# Mutating a minibinder against a replication factor A domain protein

Our target was a replication factor A C-terminal domain-containing protein from Bryopsida.

Target sequence: MADIQVPFCSIVALDPNSFCYRVCGFCEQVLPAESSSYIQNAHPCERCRYRPRSRDAPTTKHLYKILMSICTDKSAMVVVVFDRAARNLFGCSADEFLRFFSQNPTAMEMASEVLEGEMLSLVLRPPKGGYGQQLRAVSIVPLSSSFQPVMAILPQLYASGQFPLS

Starting minibinder: MRERDVEFLIEIFRIAARFFEGKPGDDAIDGVREVLEELREKLESNPDISERQRRIAEKWIDFLESAVDEGDKEEIEAFVEYFRASFER

Modelled complex:
């Protein structure tokens, strides 16, 4: 499985509709989306009988999975950005961003606006097994020396009522 | 975004990418200024582009202007040489 080098591209958009998924806090197995209250479920992960030692170890967490449109000199394409690479763009965990998002429902659209136009170097990897058609962005390096992660920008803009457009 | 709008962004980005593709040139700063002038002319000649497209293209312009303004000529030339090798090989 050969990695694909994209030494120069730019972000055109992020998909605001779905950007994370729920996993077991211990083994990271993917869990069903919360469609109802799960307070009744004492064991959300069937593979792991993990019991948090009270309040310091969450039983579930979220990881990023973001569809990102990029532009190269030849084409535009959609890639999938998973948690490790997405944390570099956002500057926080998916749970931290979700907390901000719950208080600011436009936050994902604003994150897209902040990131659009940023210049990147990427390493892309084909999906395993050939399922799904998006390449996976396994490495994302912002090229601007003045790059700031989303969460270095958005809280200040929301507090001031100012949007991040130049 | 409409497909025509994406094609415009690709055309504009191709101009900006010439900086990184190691365009044969003498002075890296002059090369960046040529790219900047061409980008501005392209934006001016297309006044009907969307606000979003303009924002994106202006970020590309700001990126290139920052490289010129921070303008250690040797640093700019090293950066150009690095990306030139990446695109050509």
């Amino acid at each position: 499985m050969a990695d694909i080098q994209v030494p120069f591209c730019s972000i055109v958009a992020l998909d605001p509709n779905s950007f994370c998924y729920r996993v077991c806090g211990f083994c990271e197995q993917v869990l069903p989306a919360e469609s109802s209250s799960y307070i009744q479920n004492a064991h959300p992960c069937e593979r792991c009988r993990y019991r948090p030692r009270s309040r310091d170890a969450p039983t579930t967490k979220h990881l990023y999975k973001i569809l990102m449109s990029i532009c190269t000199d030849k084409s535009a394409m959609v890639v999938v950005v998973f948690d490790r690479a997405a944390r570099n763009l956002f500057g926080c965990s998916a749970d931290e961003f979700l907390r901000f998002f719950s208080q600011n429902p436009t936050a994902m659209e604003m994150a897209s606006e902040v990131l659009e136009g940023e210049m990147l170097s990427l390493v892309l990897r084909p999906p395993k097994g050939g399922y799904g058609q998006q390449l996976r962005a396994v490495s994302i390096v912002p090229l601007s020396s003045s790059f700031q992660p989303v969460m270095a920008i958005l809280p200040q803009l929301y507090a001031s009522g100012q949007f991040p457009l130049s | 975004m409409r497909e025509r709008d994406v094609e415009f962004l690709i055309e504009i980005f191709r101009i900006a990418a010439r900086f990184f593709e190691g365009k044969p040139g003498d002075d890296a700063i002059d090369g960046v200024r040529e790219v900047l002038e061409e980008l501005r002319e392209k934006l001016e000649s297309n006044p009907d582009i969307s606000e979003r497209q303009r924002r994106i293209a202006e970020k590309w312009i700001d990126f290139l202007e920052s490289a010129v303004d921070e303008g250690d000529k040797e640093e700019i030339e090293a950066f150009v040489e690095y990306f030139r090798a990446s695109f050509e090989r």

Every structure and outcome I describe was computed, and none was tested by experiment.

## F13M, A17K, R55F and S86Y

The first candidate changed four binder residues. Phe13 had rested against the target's Phe8, Cys9, Ser10, Cys71, Thr72 and Met119. Ala17 had touched the target's Phe8, Arg55 had formed a salt bridge with its Glu116, and Ser86 had met its Pro7.

A note on this set: predicted binding fell sharply, and no reliable complex emerged. Losing the well-surrounded aromatic ring may have mattered, but I could not single out one mutation. The starting design remained the template, our best design so far.

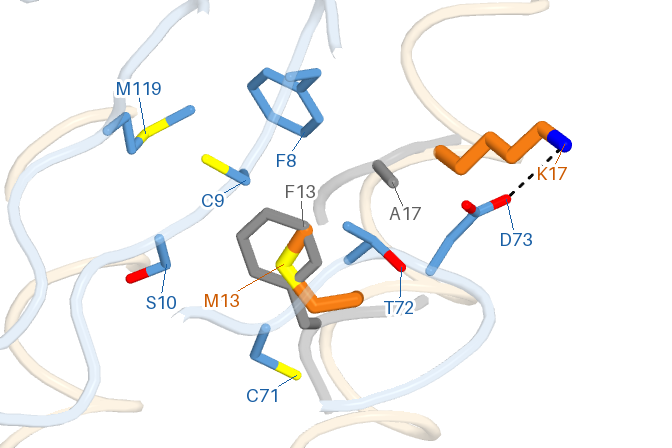
F13M and A17K near the target's Phe8, Cys71 and Met119, with old side chains gray, new ones orange and target residues blue. In every panel, a dashed line is a polar contact in that particular model; some don't hold up in repeat predictions, and the text doesn't count them.

## F83I

The binder's Phe83, in helix 4, only grazed the target's Pro7 and Leu143.

Variant F83I behaved in the prediction much like the template, which stayed. Isoleucine settled against Leu143, suggesting that either hydrophobic side chain could serve here.

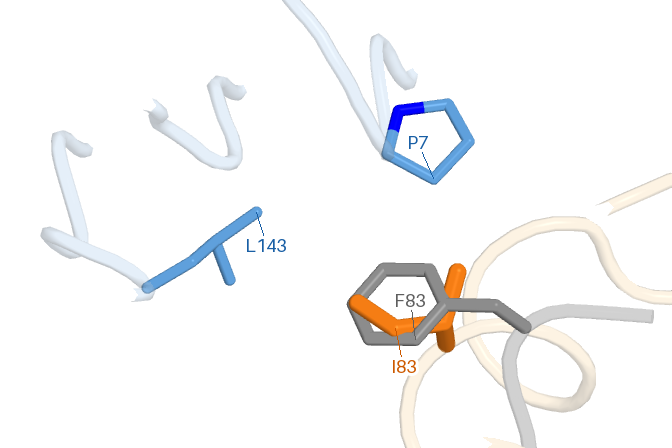
F83I beside the target's Pro7 and Leu143.

## F63K

In binder helix 3, Phe63 lay against the target's Met119, Leu143 and Ser144.

My reading of the prediction was that F63K greatly weakened binding, and it was dropped. No dependable arrangement was found. Lysine probably suited this oily patch poorly, since burying a charge without a partner is costly.

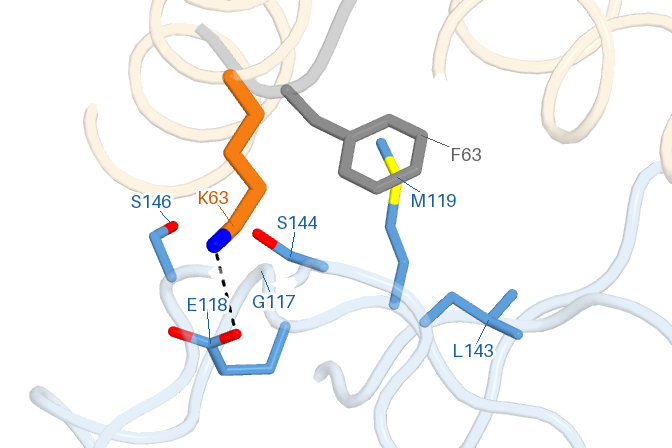
F63K near the target's Met119, Leu143 and Ser144.

## F13Y and F87L

Back to the binder's Phe13, on the target patch around Ser10 and Cys71, this time with its Phe87, which touched the target's Phe8.

For this pair, predicted binding dropped steeply, leaving no trustworthy complex and the same template. Tyrosine's hydroxyl may have lacked room, or leucine may have covered Phe8 less well.

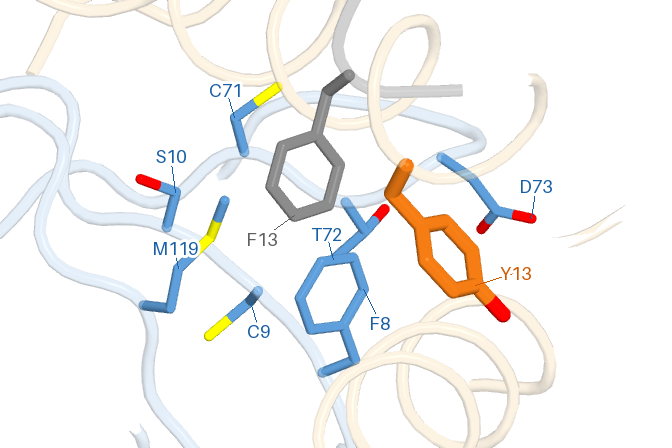
F13Y laid onto the earlier design's pose, near the target's Phe8, Ser10 and Cys71.

## L9H

The binder's Leu9, in helix 1, leaned on the target's Val12.

Variant L9H was modelled as an improved binder and became the template. Histidine kept Val12, reached the target's Cys71 and Glu116, and hydrogen-bonded to that glutamate. The binder's Phe63 also picked up the target's Phe8. A ring that could both pack and donate a hydrogen bond seemed well suited to this partly polar site.

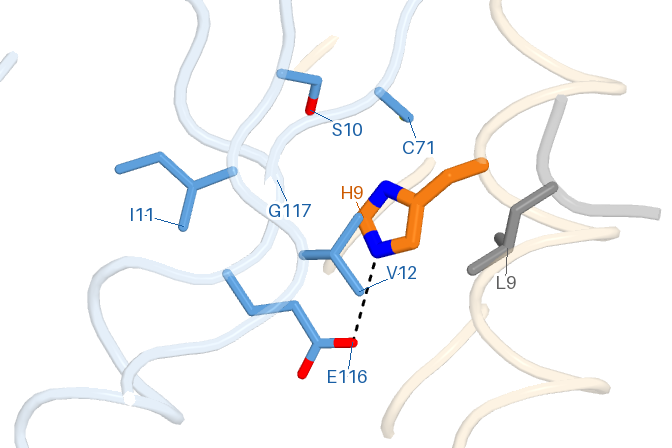
L9H among the target's Val12, Cys71 and Glu116.

## I10K and Y82H

The binder's Ile10 touched the target's Ser75, while its Tyr82 rested on the target's Pro7.

I took from the prediction that this pair badly weakened binding, so it was set aside. Without a credible complex, I could only suspect the new charge at position 10 or the smaller, more polar ring beside the proline.

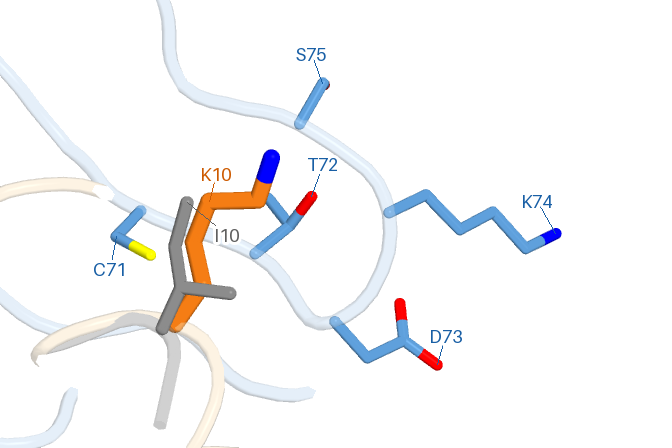
I10K near the target's Cys71, Asp73 and Ser75.

## D5S and D62R

The binder's Asp5 sat in a loop close to the target's Glu116, two negative charges side by side. Its Asp62 had no lasting target contact.

Here predicted binding went up, and both mutations entered the template. Ser5 merely brushed the target's Val12 and Glu116, and Arg62 found no steady partner. Relief of charge repulsion was a plausible reason, although neither mutation was tried alone.

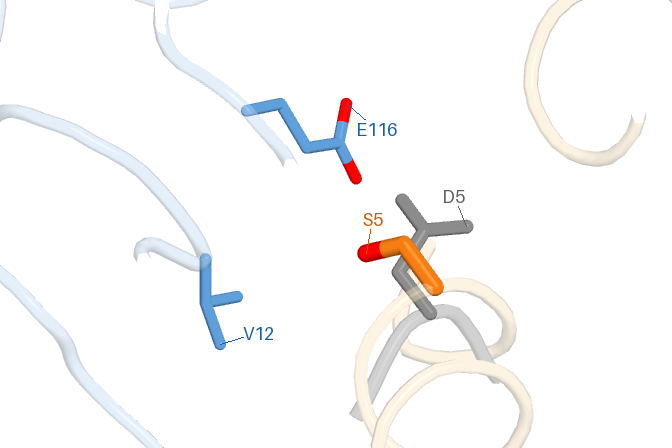
D5S beside the target's Val12 and Glu116.

## I10Q and S86W

By now the binder's Ile10 only skimmed the target's Cys71, Thr72, Asp73 and Ser75, and its Ser86 had no persistent contact.

This variant came out as a poorer predicted binder and was discarded. Gln10 hydrogen-bonded to the target's Thr72 backbone, Trp86 lay against the target's Asp73, and the binder's His9 bonded to the target's Ser10. However, the binder's Arg52 lost a salt bridge to the target's Glu113. The gains may not have repaid that loss and the cost of shielding polar groups from water.

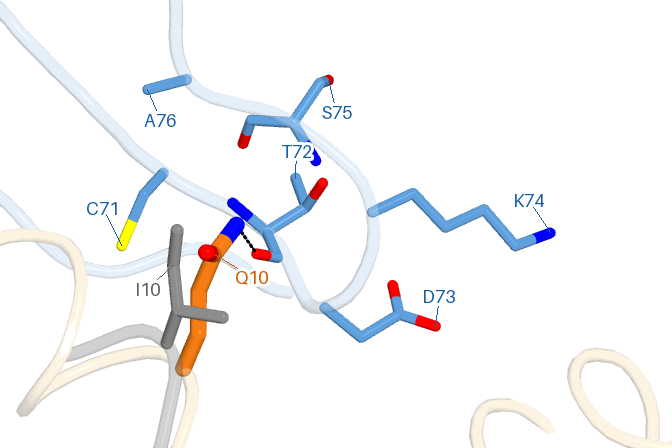
I10Q near the target's Thr72, Asp73 and Ser75.

## R55I

In this template, the binder's Arg55 formed a salt bridge with the target's Glu113.

My expectation from the model was that R55I weakened binding, so arginine stayed. Isoleucine made no stable target contact, presumably having neither the reach nor the charge for this acidic edge.

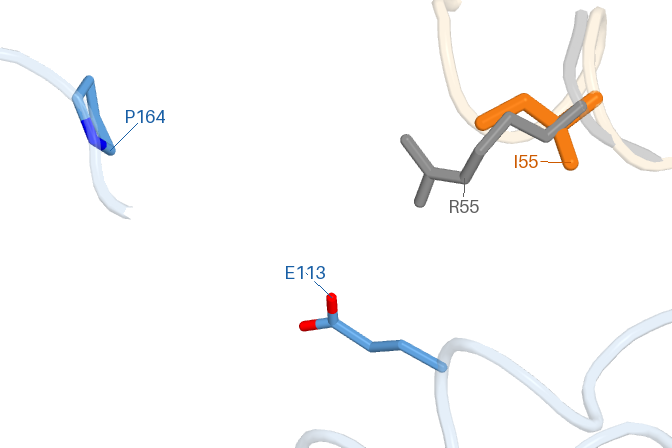
R55I near the target's Glu113 and Pro164.

## I10L and R14G

This candidate changed the binder's lightly engaged Ile10 along with its Arg14, which hydrogen-bonded to the target's Asp73 backbone.

Predicted binding stayed put, and so did the template. Leu10 nestled against the target's Cys71 and Ser75, while Gly14 lost contact. The binder's Arg2 and His9 gained polar links to the target's Glu113 and Ser10, respectively. Either the Arg14 bond mattered little or these gains offset it.

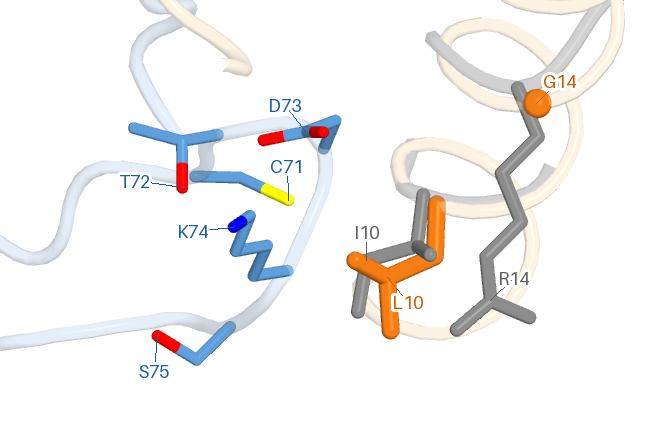
I10L and R14G near the target's Cys71, Asp73 and Ser75.

## R14Q and F79A

The binder's Arg14, bonded to the target's Asp73 backbone, now changed together with its Phe79, which pressed on the target's Phe8.

This variant was computed to be a compromised binder and was not kept. Gln14 preserved the backbone bond and packed against Asp73, but Ala79 no longer reached the target. That made the missing aromatic contact the likelier cause.

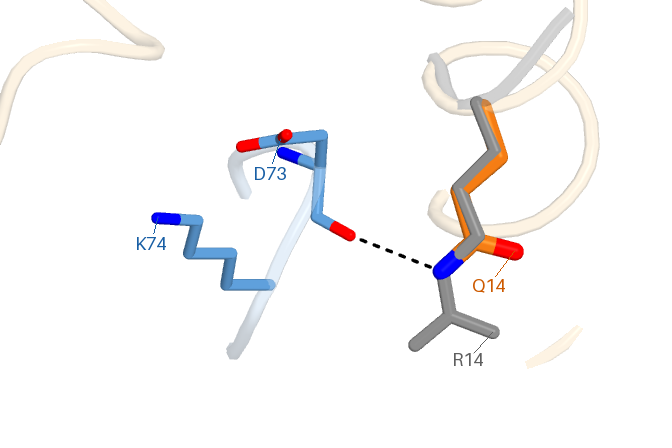
R14Q beside the target's Asp73 and Lys74.

## S50T and E75L

Neither the binder's Ser50, in a loop, nor its Glu75, in helix 4, had a steady hold on the target.

My reading was that the pair strengthened predicted binding, and it became the template. Thr50 remained unengaged, but Leu75 met the target's Phe8, as did the binder's Ala78, while its Phe13 and Trp60 left that ring. The binder's Phe13 and Glu70 reached the target's Met119 and Ser145, respectively, and its Arg52 lost the bridge to Glu113. Leucine probably suited Phe8 better than a charged glutamate, though the gain belonged to the pair.

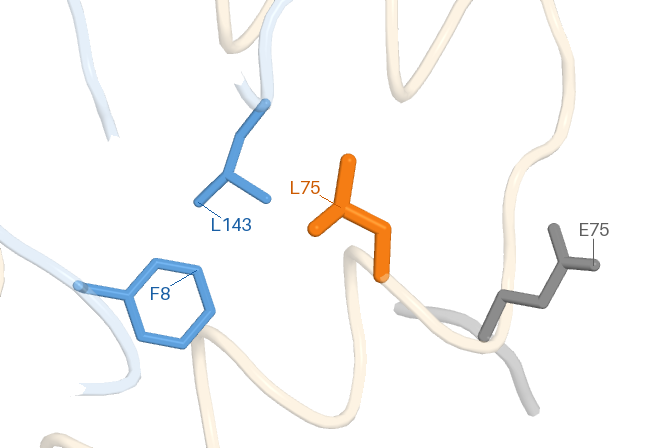
E75L near the target's Phe8 and Leu143, with the old binder laid onto the new pose.

## K59Q and F79S

The binder's Lys59 hydrogen-bonded to the backbone of the target's Val114 and Glu116 and lay along Gly117 and Glu118. Its Phe79 still touched the target's Phe8.

With these mutations, predicted binding plunged, and the template stood. No convincing complex formed. Losing lysine's charged tip, the aromatic ring, or both could have been responsible.

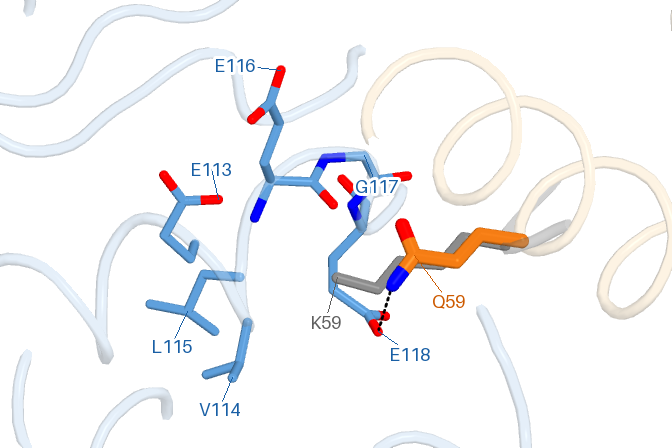
K59Q near the target's Val114, Glu116 and Gly117.

## V6I and S66D

The binder's Val6 sat just within reach of the target's Val12 and Ala76, and its Ser66 hydrogen-bonded to the target's Ser145.

This variant was predicted to be roughly equivalent to the template and was not adopted. Ile6 remained marginal, while Asp66 bonded to the target's Ser146 instead. The binder's Ser5, His9 and Arg62 also gained hydrogen bonds. These perhaps added little because water could satisfy the same groups.

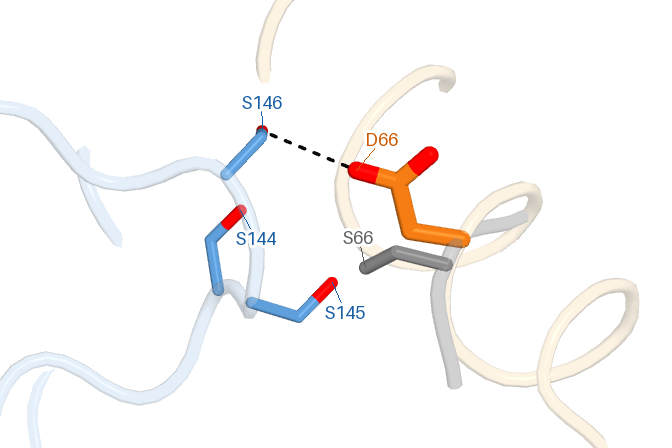
S66D beside the target's Ser144, Ser145 and Ser146.

## R55N and L75W

At this stage the binder's Arg55 rested on the target's Pro164, and its Leu75 on the target's Phe8.

I read this pair as greatly weakening predicted binding, and it was dropped. Neither new residue held a target contact. The binder's Ala78 lost the target's Phe8, and its Phe13 shifted from the target's Cys71 to Phe8. Asparagine may have been too short, and tryptophan too bulky.

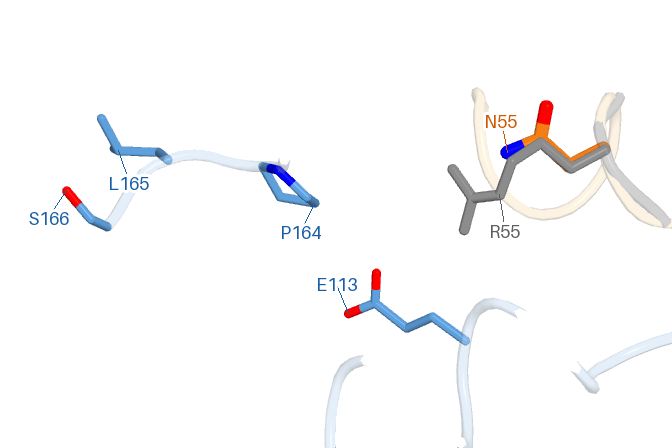
R55N near the target's Glu113 and Pro164.

## R4L and A78Y

The binder's Arg4 formed a salt bridge with the target's Glu116, and its small Ala78 sat against the target's Phe8.

Predicted binding went down steeply, leaving the template unchanged. Leu4 made no lasting contact. Tyr78 reached the target's Pro7 and Leu143 and hydrogen-bonded to the Pro7 backbone and Ser121. Yet the binder's Leu75 lost Phe8, and its Phe13 lost the target's Met119. The large ring may have displaced useful packing, on top of the missing salt bridge.

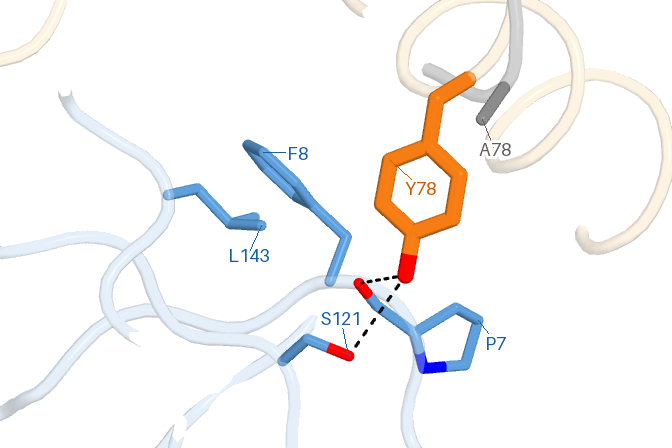
A78Y among the target's Pro7, Phe8, Ser121 and Leu143.

## K59S and A78F

This candidate changed the binder's Lys59, bonded to the target's Val114 and Glu116 backbone, and its Ala78, beside the target's Phe8.

The variant was modelled as a severely compromised binder and was rejected. Ser59 touched only the target's Gly117, bonding to its backbone, and Phe78 met the target's Pro7. Again the binder's Leu75 and Phe13 lost Phe8 and Met119, respectively. That repetition suggested crowding at position 78, although shortening the lysine could also have hurt.

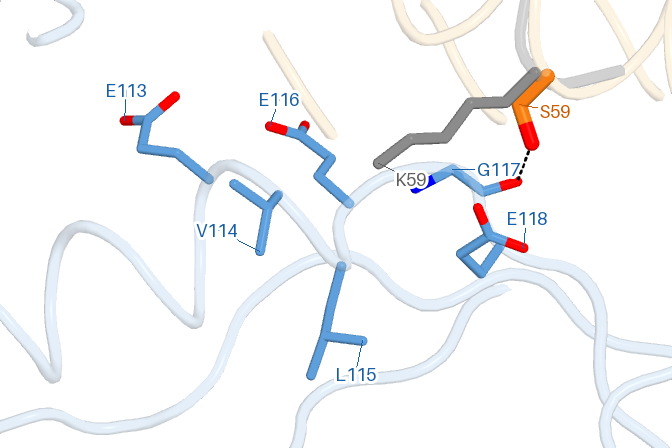
K59S near the target's Val114, Glu116 and Gly117.

## R2L, S45T, S66D and K73T

The binder's Arg2, Ser45 and Lys73 had no steady target partners, while its Ser66 bonded to the target's Ser145.

My reading was that this set strengthened predicted binding, and all four mutations were kept. Leu2 lay among the target's Ala13, Leu14, Asp15, Leu67, Ser69 and Val78, and Asp66 hydrogen-bonded to the target's Ser144 and Ser146. Neither threonine engaged the target. Because S66D had earlier appeared in a neutral pair, I suspected leucine's new, largely hydrophobic seat, but no candidate isolated it.

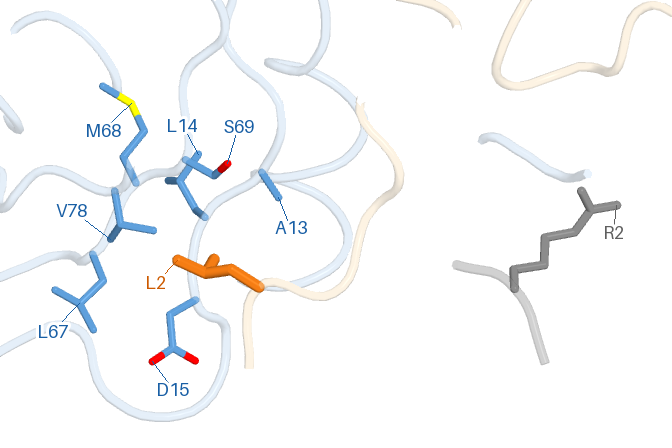
R2L near the target's Ala13, Leu14, Leu67 and Val78, with the old binder laid onto the new pose.

## What the predictions favored

That last candidate was the best overall, with far better predicted binding than the start and a confidently modelled interface. It carried R2L, D5S, L9H, S45T, S50T, D62R, S66D, K73T and E75L.

Final sequence: MLERSVEFHIEIFRIAARFFEGKPGDDAIDGVREVLEELREKLETNPDITERQRRIAEKWIRFLEDAVDEGDTELIEAFVEYFRASFER

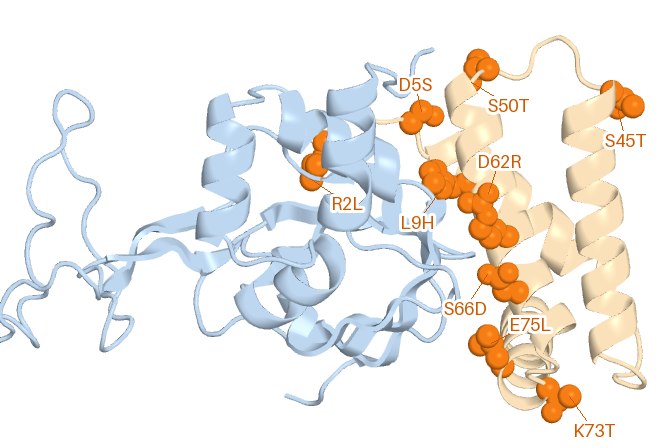
The final complex, with the target pale blue, the binder pale orange and side chains differing from the start as orange spheres.

The predictions favored hydrophobic cover in several places. The binder's Leu2 lay by the target's Leu14 and Val78, its Phe13 by Cys9 and Cys71, its Trp60 on Met119, and its Phe63 on Met119 and Leu143. Around the target's Phe8, they favored leucine at binder position 75, a small residue at 78 and aromatic rings at 79 and 82.

Along the target's acidic stretch from Glu113 to Glu118, they favored hydrogen-bond donors and positive charge: histidine at binder position 9, arginines at 4, 52 and 55, and lysine at 59 reaching the backbone. A polar side chain at binder position 66 suited the target's serine loop.

The clearest things to avoid were lysine at binder position 63 and isoleucine in place of Arg55, each tried alone. Combined mutations also argued against an acid near the target's Glu116, large rings at binder positions 75 and 78, and replacing the binder's Phe13, Lys59 or Phe79.